The starting design was a 68-residue minibinder, a helix and three strands, set against a bacterial CULT domain-containing protein. Every binding verdict here rests on computed structures and outcomes, with nothing measured experimentally.

Target sequence: MDVSACFRESDFPAQGPVLEDMDSSELDESGRSALLCRTCGQPVTHLRDRIAVGGKHVHALFNPSGILFEVGCFGQAPGCRFEGEFTHAFTWFAGYAWRFAMCRRCAAHLGWEYRGADGGFAGLIMAELRESQS

Starting design: SEEEEEVMRILEAIARRALEFVRKNPKNQSFYQQMQLESGNYLEIYIEVEREGGKVRVYIYYRVIRNQ

A model of the two together, with the target as the first chain:
């Protein structure tokens, strides 16, 4: 048995989470690259549209079923079609309701649109995107 | 309670998948998240990975924060 899990209900450690091997979320200005739907190539967003939420651009997040997503935060995602009514159910970002974001061309699930009191953002599943060769 | 049952269901689901994540990300030692429960409260989760002698142990710290 190589892995075991231990659950502990407690106040969190004083130092909080430790991020290893994570670069700070700083915009890359070396080029202008679109991010494309991996399935169909639809331009979805752009590297210049990256933003940080909670101090990070990319978040590793488990959903209630334990599925892990690497979610990148973007100020806009014009290649998405946003579907459904907003809900707070299981939101990872306190104060933000969400709805599904789908590729507007092929309907692949690309992530979520988040809306809060002070505006919104797109949280996109990074594995579902490809960087263009601009 | 319903909330406690929901929390344990979520934590067990995360623990089940933690093996795959830890094996694929050997450099990560911890991570943090929250999510809102059906009650409206927040589940805050901190996961710490301990590696020793080829064994991996995952500690999942959690608490429920009242949403006011």
């Amino acid at each position: 048995m190589d892995v075991s899990a231990c659950f502990r209900e407690s106040d969190f450690p004083a130092q909080g989470p430790v991020l290893e091997d994570m670069d700070s979320s700083e915009l890359d200005e070396s080029g202008r690259s679109a991010l494309l739907c991996r399935t169909c190539g639809q331009p979805v967003t752009h590297l210049r549209d990256r933003i940080a939420v909670g101090g990070k651009h990319v978040h590793a997040l488990f959903n209630p079923s334990g599925i892990l997503f690497e979610v990148g935060c973007f100020g806009q995602a014009p290649g998405c079609r946003f579907e459904g009514e907003f809900t707070h159910a299981f939101t990872w970002f306190a104060g933000y309701a969400w709805r599904f974001a789908m590729c507007r061309r092929c309907a692949a699930h690309l992530g979520w649109e988040y809306r809060g009191a002070d505006g919104g953002f797109a949280g996109l599943i990074m594995a579902e995107l490809r960087e263009s060769q601009s | 309670s319903e909330e406690e049952e929901e929390v344990m269901r979520i934590l067990e689901a995360i623990a089940r998948r933690a093996l795959e994540f830890v094996r694929k990300n050997p450099k990560n030692q911890s991570f943090y998240q929250q999510m809102q429960l059906e009650s409206g409260n927040y589940l805050e989760i901190y996961i710490e990975v301990e590696r020793e002698g080829g064994k991996v142990r995952v500690y999942i710290y959690y608490r429920v924060i009242r949403n006011q």

The binder's third strand paired with the target backbone from Asp2 to Ser10, and binder Arg63 formed a salt bridge with target Asp11. The helix lay against target Phe7, Phe62 and Pro64, while the first strand reached target Phe62, Phe90 and Thr91.

The interaction made by the p.Lys55Arg variant was predicted to keep the strength of the starting design. On the third strand, lysine had only grazed target Asp2, whereas arginine rested against it and formed a salt bridge. That pairing brought no evident benefit, perhaps because the target's chain end is exposed to water, and lysine stayed.

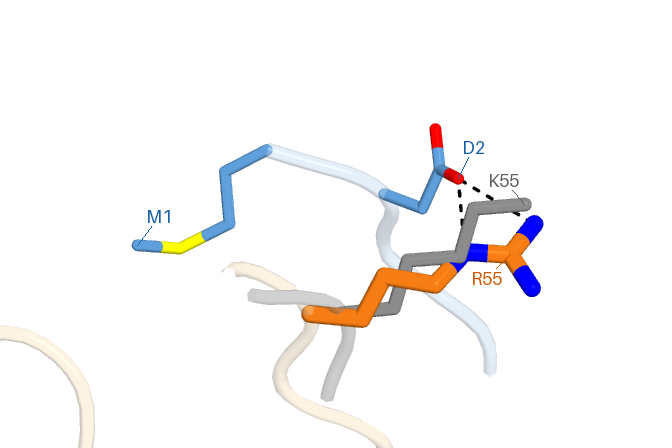
Binder p.Lys55Arg beside target Met1 and Asp2, with the old side chain gray, the new one orange and target residues blue. Here and below, any dashes link polar atoms that lie close in one sampled model; the text goes by what most predictions agree on, which may be fewer bonds.

Model output for p.Gln29Lys with p.Gln34Phe indicated greatly impaired binding. Both sites lay on the first strand, where Gln29 had no lasting target contact and Gln34 skimmed target Thr91, Trp92 and Ala94. The variant could not be placed reliably, so neither the new charge nor the bulky ring could be singled out. Both were dropped.

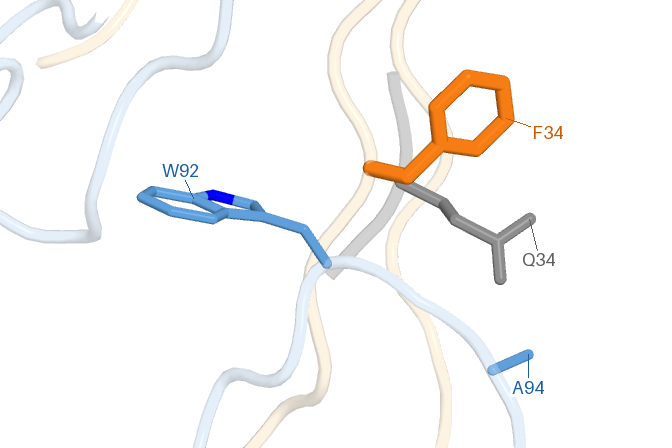
Binder p.Gln34Phe, laid onto the earlier pose, with target Trp92 and Ala94.

The p.Tyr62Ser mutant was expected to bind far more avidly than the starting design, and it became the working design. This third-strand tyrosine had made backbone hydrogen bonds with target Arg8 and Ser10 and leaned on Arg8 and Glu9. Serine only brushed target Cys6, Phe7 and Arg8. The pose shifted: binder Ala18 met target Phe62 and binder Arg57 formed a salt bridge with target Asp2, while some contacts with target Phe7 and Phe12 disappeared. The gain may have come from this reseating, since serine itself touched so little.

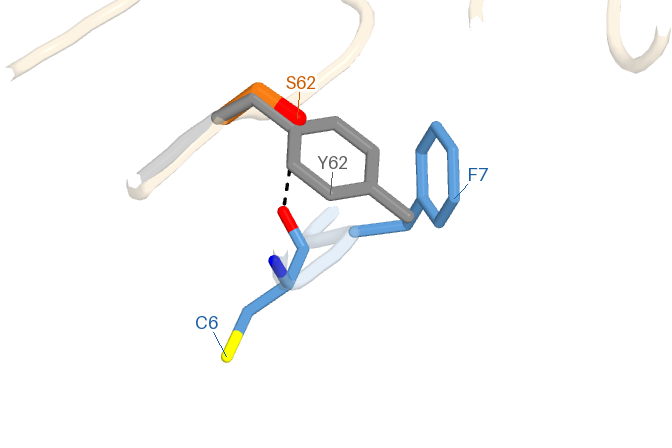
Binder p.Tyr62Ser with target Cys6 and Phe7, the old binder laid onto the new pose.

Computationally, the binder carrying p.Gln33Met and p.Val64Arg bound very unfavorably compared with the working design and was set aside. First-strand Gln33 had nestled against target Leu61 and Phe62 and hydrogen-bonded to the Phe62 backbone, while third-strand Val64 had no regular contact. No dependable pose emerged. Methionine lacks the amide for that bond, a plausible cause, but the arginine could also have been responsible.

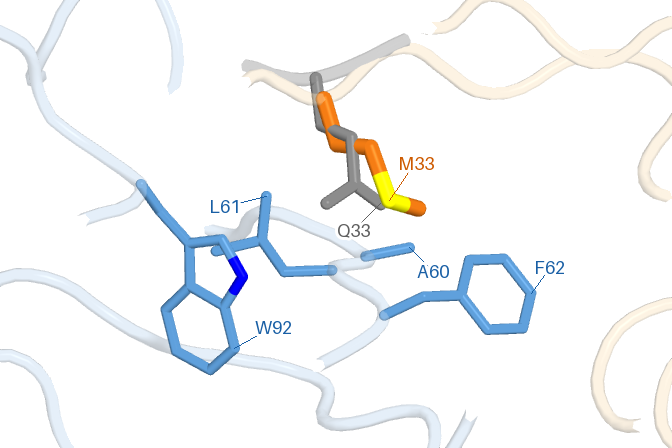
Binder p.Gln33Met, laid onto the earlier pose, with target Ala60, Leu61, Phe62 and Trp92.

Engineered into the working design, p.Leu11Gln greatly loosened predicted binding and was discarded. Both side chains reached from the helix to target Phe7, but a polar amide is probably a poorer partner for that ring than leucine. Binder Leu19 also lost target Met1, and binder Arg57 lost its salt bridge to target Asp2, although binder Tyr32 regained target Phe12.

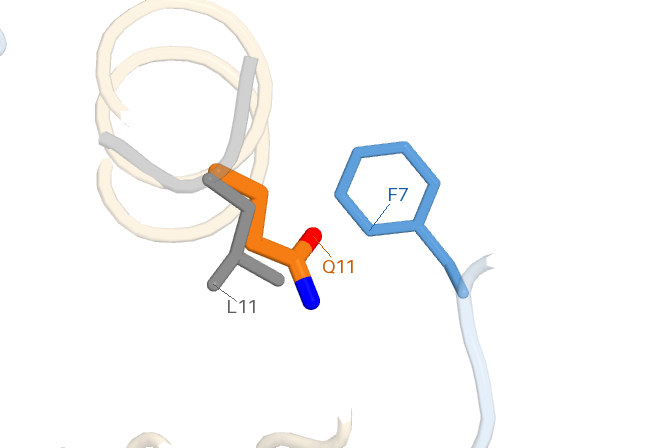
Binder p.Leu11Gln with target Phe7, the old binder laid onto the new pose.

The interaction made by the p.Tyr42Ile and p.Tyr46Arg variant gained predicted strength over the working design, and both second-strand substitutions were carried forward. Tyr42 had touched target Ala14 and Ala94 and hydrogen-bonded to the Gly95 backbone, whereas isoleucine hardly reached Ala94. Binder position 46 had no consistent contact before or after. The contacts did not explain the gain, and neither substitution could be credited alone.

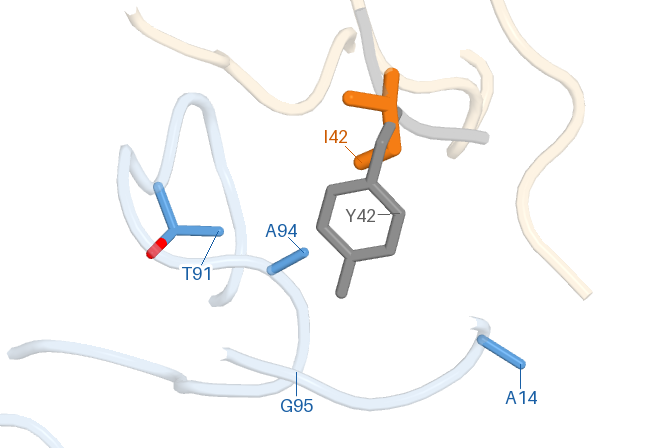
Binder p.Tyr42Ile with target Ala14, Thr91, Ala94 and Gly95.

Model output for p.Arg17Gly with p.Gln29Arg showed improved binding, and the pair entered the working design. On the helix, Arg17 had lain against target Gly66, and glycine kept only glancing contact with target Phe62 and Gly66. On the first strand, arginine replaced an unengaged glutamine and formed a salt bridge with target Glu70. That charge pair was a reasonable explanation, though its effect was not separated from the glycine's.

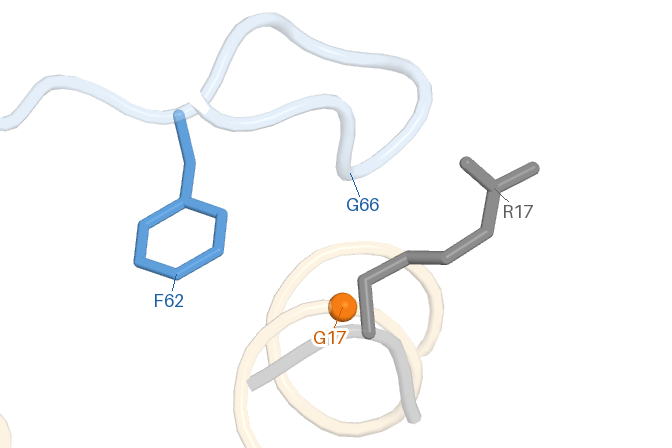
Binder p.Arg17Gly with target Phe62 and Gly66, the old binder laid onto the new pose.

The p.Ser62Tyr mutant was expected to bind much as the working design did, and serine was retained. By now Ser62 made backbone hydrogen bonds with target Arg8 and Ser10. Tyrosine kept these and added contact with Arg8 and Glu9, while binder Ile10 lost target Pro64. Serine's earlier advantage therefore seemed to depend on the surrounding sequence or pose, rather than on a lack of room for tyrosine.

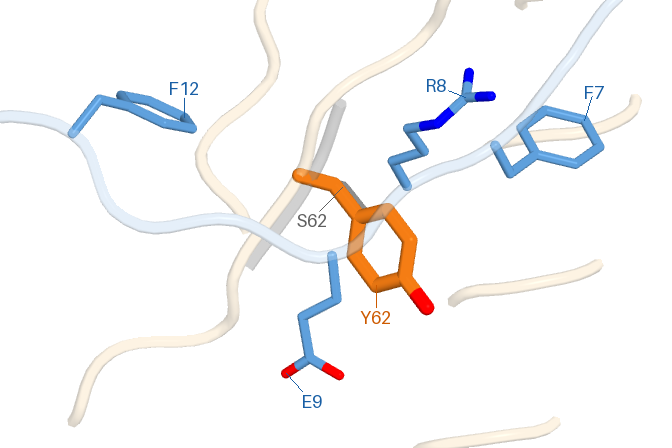
Binder p.Ser62Tyr with target Phe7, Arg8, Glu9 and Phe12.

Computationally, the binder carrying p.Val56Tyr and p.Arg57Ser bound comparably to the working design and was not adopted. Third-strand Val56 had contacted target Met1 and Val3 and paired with the Asp2 and Ser4 backbone, while Arg57 only grazed target Ser4. Neither replacement held a stable contact, and the pose moved, bringing binder Ala18 onto target Phe62. Pairing at this end of the strand appeared dispensable, at least when the binder could reseat.

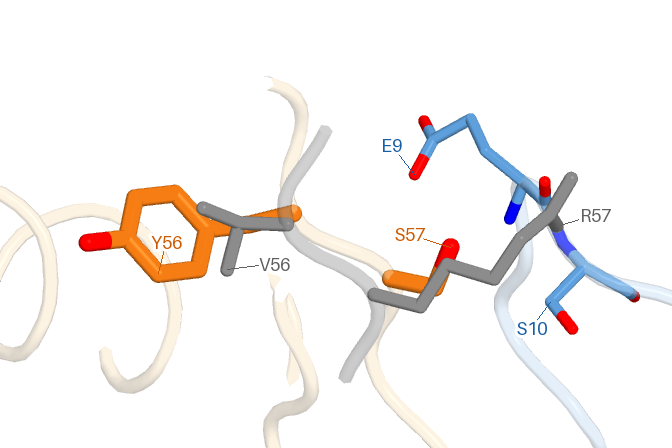
Binder p.Val56Tyr and p.Arg57Ser with target Glu9 and Ser10, the old binder laid onto the new pose.

Introduced into the working design, p.Ser62Ala preserved predicted binding and was not taken further. Alanine kept the backbone bond to target Arg8, lost the one to Ser10 and touched Phe7. With serine, tyrosine and alanine all comparable in this background, the position seemed to serve mainly through its backbone.

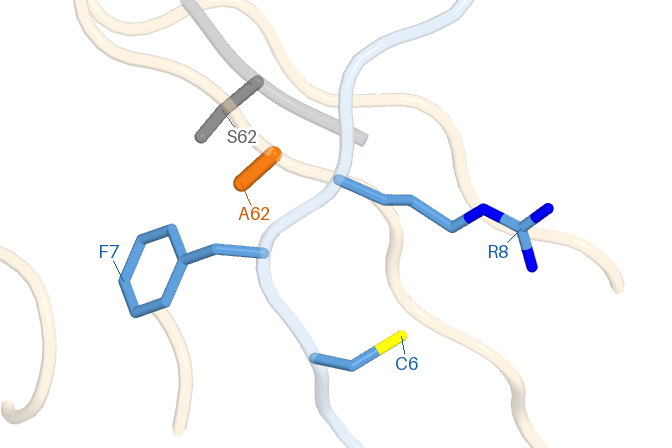
Binder p.Ser62Ala with target Cys6, Phe7 and Arg8.

The interaction made by the p.Glu6Gln and p.Arg57Ser variant matched the working design in predicted strength, so neither substitution was kept. On the helix, neutral glutamine settled against target Phe90, which glutamate had only skimmed. Serine, like arginine before it, made slight contact with target Ser4. Neither charge appeared essential.

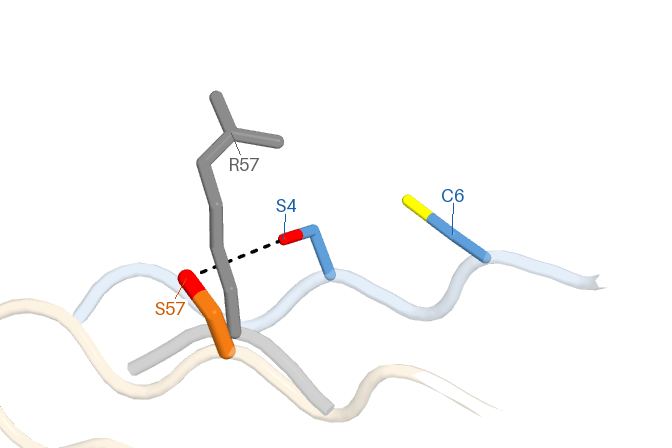
Binder p.Arg57Ser with target Ser4 and Cys6.

Model output for p.Ser1Asn with p.Gly54Asp indicated essentially unaltered binding, and the working design stood. Both were loop positions, and the first stayed clear of the target with either residue. Gly54 had brushed target Met1 and Asp2, but aspartate made no lasting contact and binder Lys55 lost target Asp2. Any repulsion between the aspartates seemed to cost little.

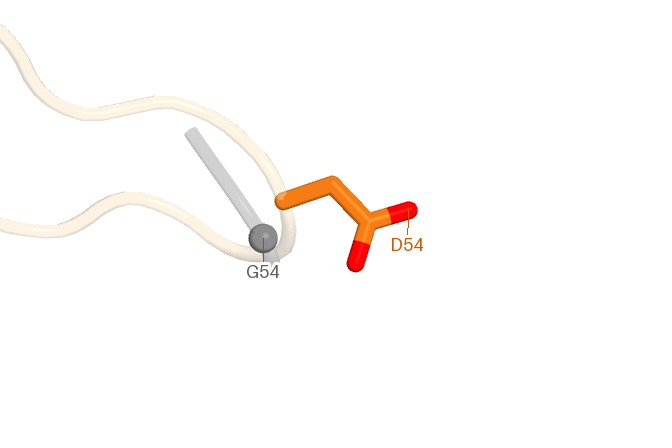
Binder p.Gly54Asp, the old binder laid onto the new pose, with no target residue close enough to draw.

The mutant combining p.Ala15His and p.Met35Gln was expected to bind less avidly than the working design and was rejected. Helix residue Ala15 had sat against target Phe7, whereas histidine met Val3. First-strand Met35 had fitted against target Asn63, Pro64 and Phe90, while glutamine touched that area only lightly. The pose shifted, and binder Ile10 and Leu11 lost their hydrophobic partners too. Added bulk near target Phe7, added polarity near target Phe90, or both could have been responsible.

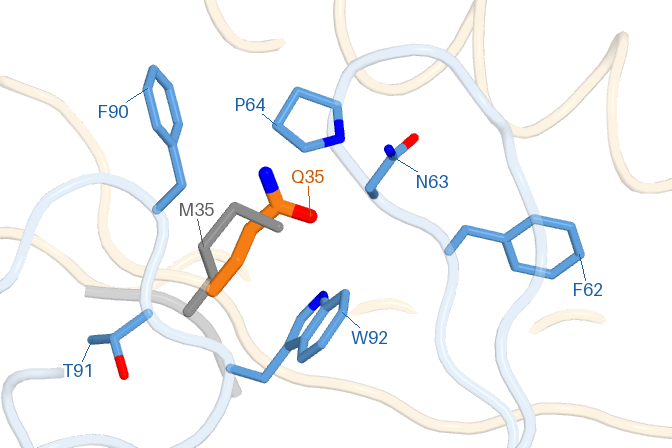
Binder p.Met35Gln with target Phe62, Asn63, Pro64, Phe90, Thr91 and Trp92.

Computationally, the binder carrying p.Ile14Pro bound far less favorably than the working design and was abandoned. Proline still touched target Phe62, as isoleucine had, but binder Ile10 lost target Pro64. Proline cannot donate the backbone hydrogen bond a helix needs, so it probably distorted this part of the binding face.

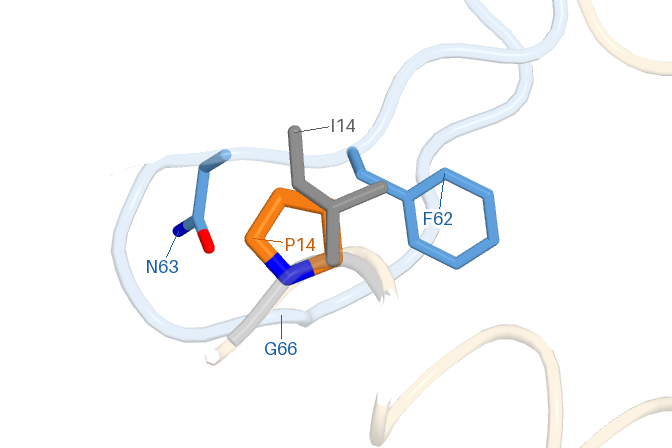
Binder p.Ile14Pro with target Phe62, Asn63 and Gly66.

Built into the working design, p.Val58Ile left predicted binding about the same, and valine remained. Both residues paired with the backbone of target Ser4 and Cys6 and rested on Ala5. Both are beta-branched and suit a strand, which probably made the exchange easy. New contacts from binder Arg46 and Tyr61 to target Phe12 brought no clear gain.

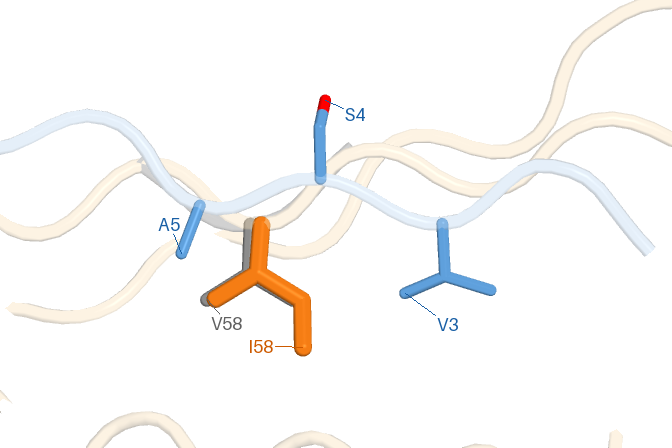
Binder p.Val58Ile with target Val3, Ser4 and Ala5.

The interaction made by the p.Gly17Ile and p.Arg63Leu variant lost a great deal of predicted strength, and both substitutions were discarded. Gly17 had made little contact, but third-strand Arg63 had lain along target Asp11, Phe12 and Pro13, with a salt bridge to Asp11 and hydrogen bonds to the Phe12 and Pro13 backbone. The variant had no credible placement. Leucine's side chain could not supply those polar bonds, making it the likelier cause, although isoleucine was not tested alone.

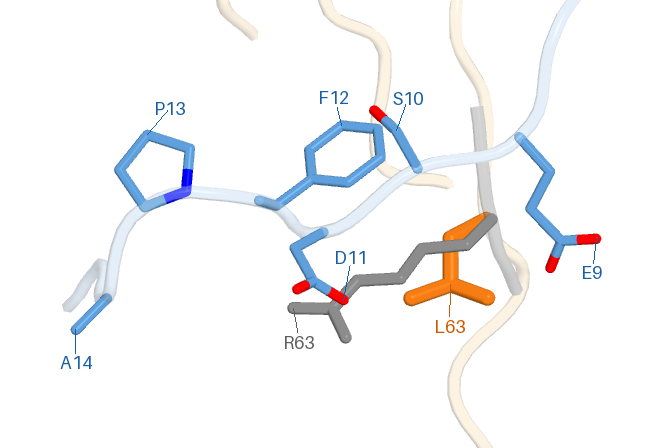
Binder p.Arg63Leu with target Glu9, Ser10, Asp11, Phe12, Pro13 and Ala14.

Model output for p.Tyr59Arg showed little change in binding, and tyrosine was kept. Its ring had rested on target Cys6 and Arg8, while arginine merely grazed Ser4. New backbone bonds from binder Val58 to target Asp2 and from binder Ile60 to target Ser4 suggested that the strand had slid, which may have compensated.

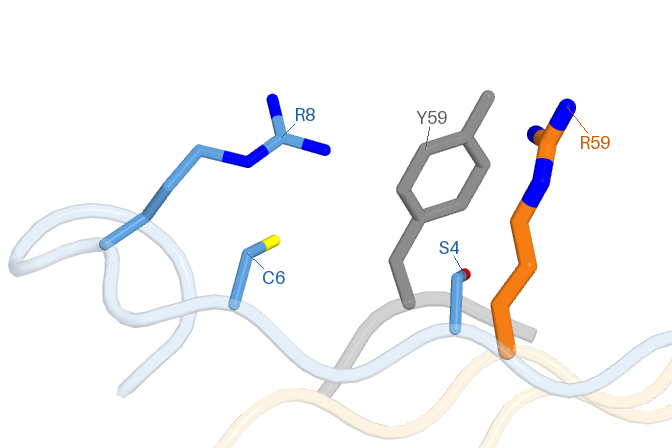
Binder p.Tyr59Arg with target Ser4, Cys6 and Arg8.

The best design overall carried p.Arg17Gly, p.Gln29Arg, p.Tyr42Ile, p.Tyr46Arg and p.Tyr62Ser. It was predicted to bind far better than the starting design, with a confidently modelled interface.

Final design: SEEEEEVMRILEAIARGALEFVRKNPKNRSFYQQMQLESGNILEIRIEVEREGGKVRVYIYSRVIRNQ

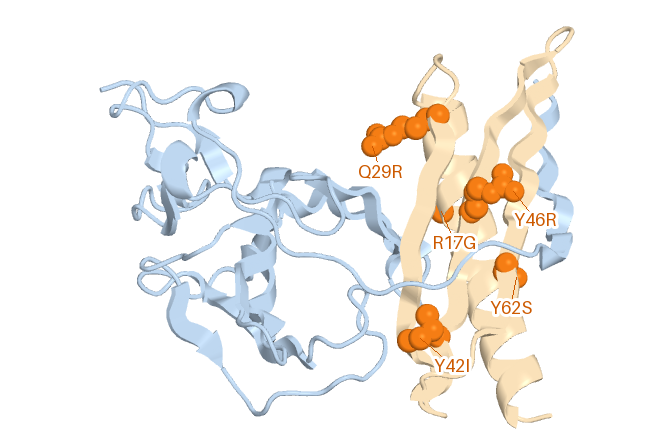
The whole final complex, with the target pale blue, the binder pale orange and side chains that differ from the start as orange spheres.

The predictions favored a binder that paired a strand with the target's Asp2 to Ser10 segment and covered the neighboring hydrophobic surface. On the helix, this meant nonpolar Leu11 against target Phe7, Ile14 against target Phe62, and Ile10 against target Pro64 and Phe90. The clearest things to avoid were a polar amide at binder position 11 and proline at position 14.

Evidence from paired substitutions, and thus less certain, favored small Ala15 beside target Phe7 and hydrophobic Met35 against target Pro64 and Phe90. It also supported the Gln33 amide at the target Phe62 backbone, Arg63 at target Asp11 and Arg29 at target Glu70. Changing binder Gln34 to phenylalanine together with Gln29 to lysine was strongly disfavored.

Binder positions 55 to 59 and 62 tolerated the alternatives tried, with serine at 62 helping only in the original background. The predictions therefore favored keeping a strand-compatible backbone there, and reserving strict side-chain choices for the hydrophobic face and the polar anchors around it.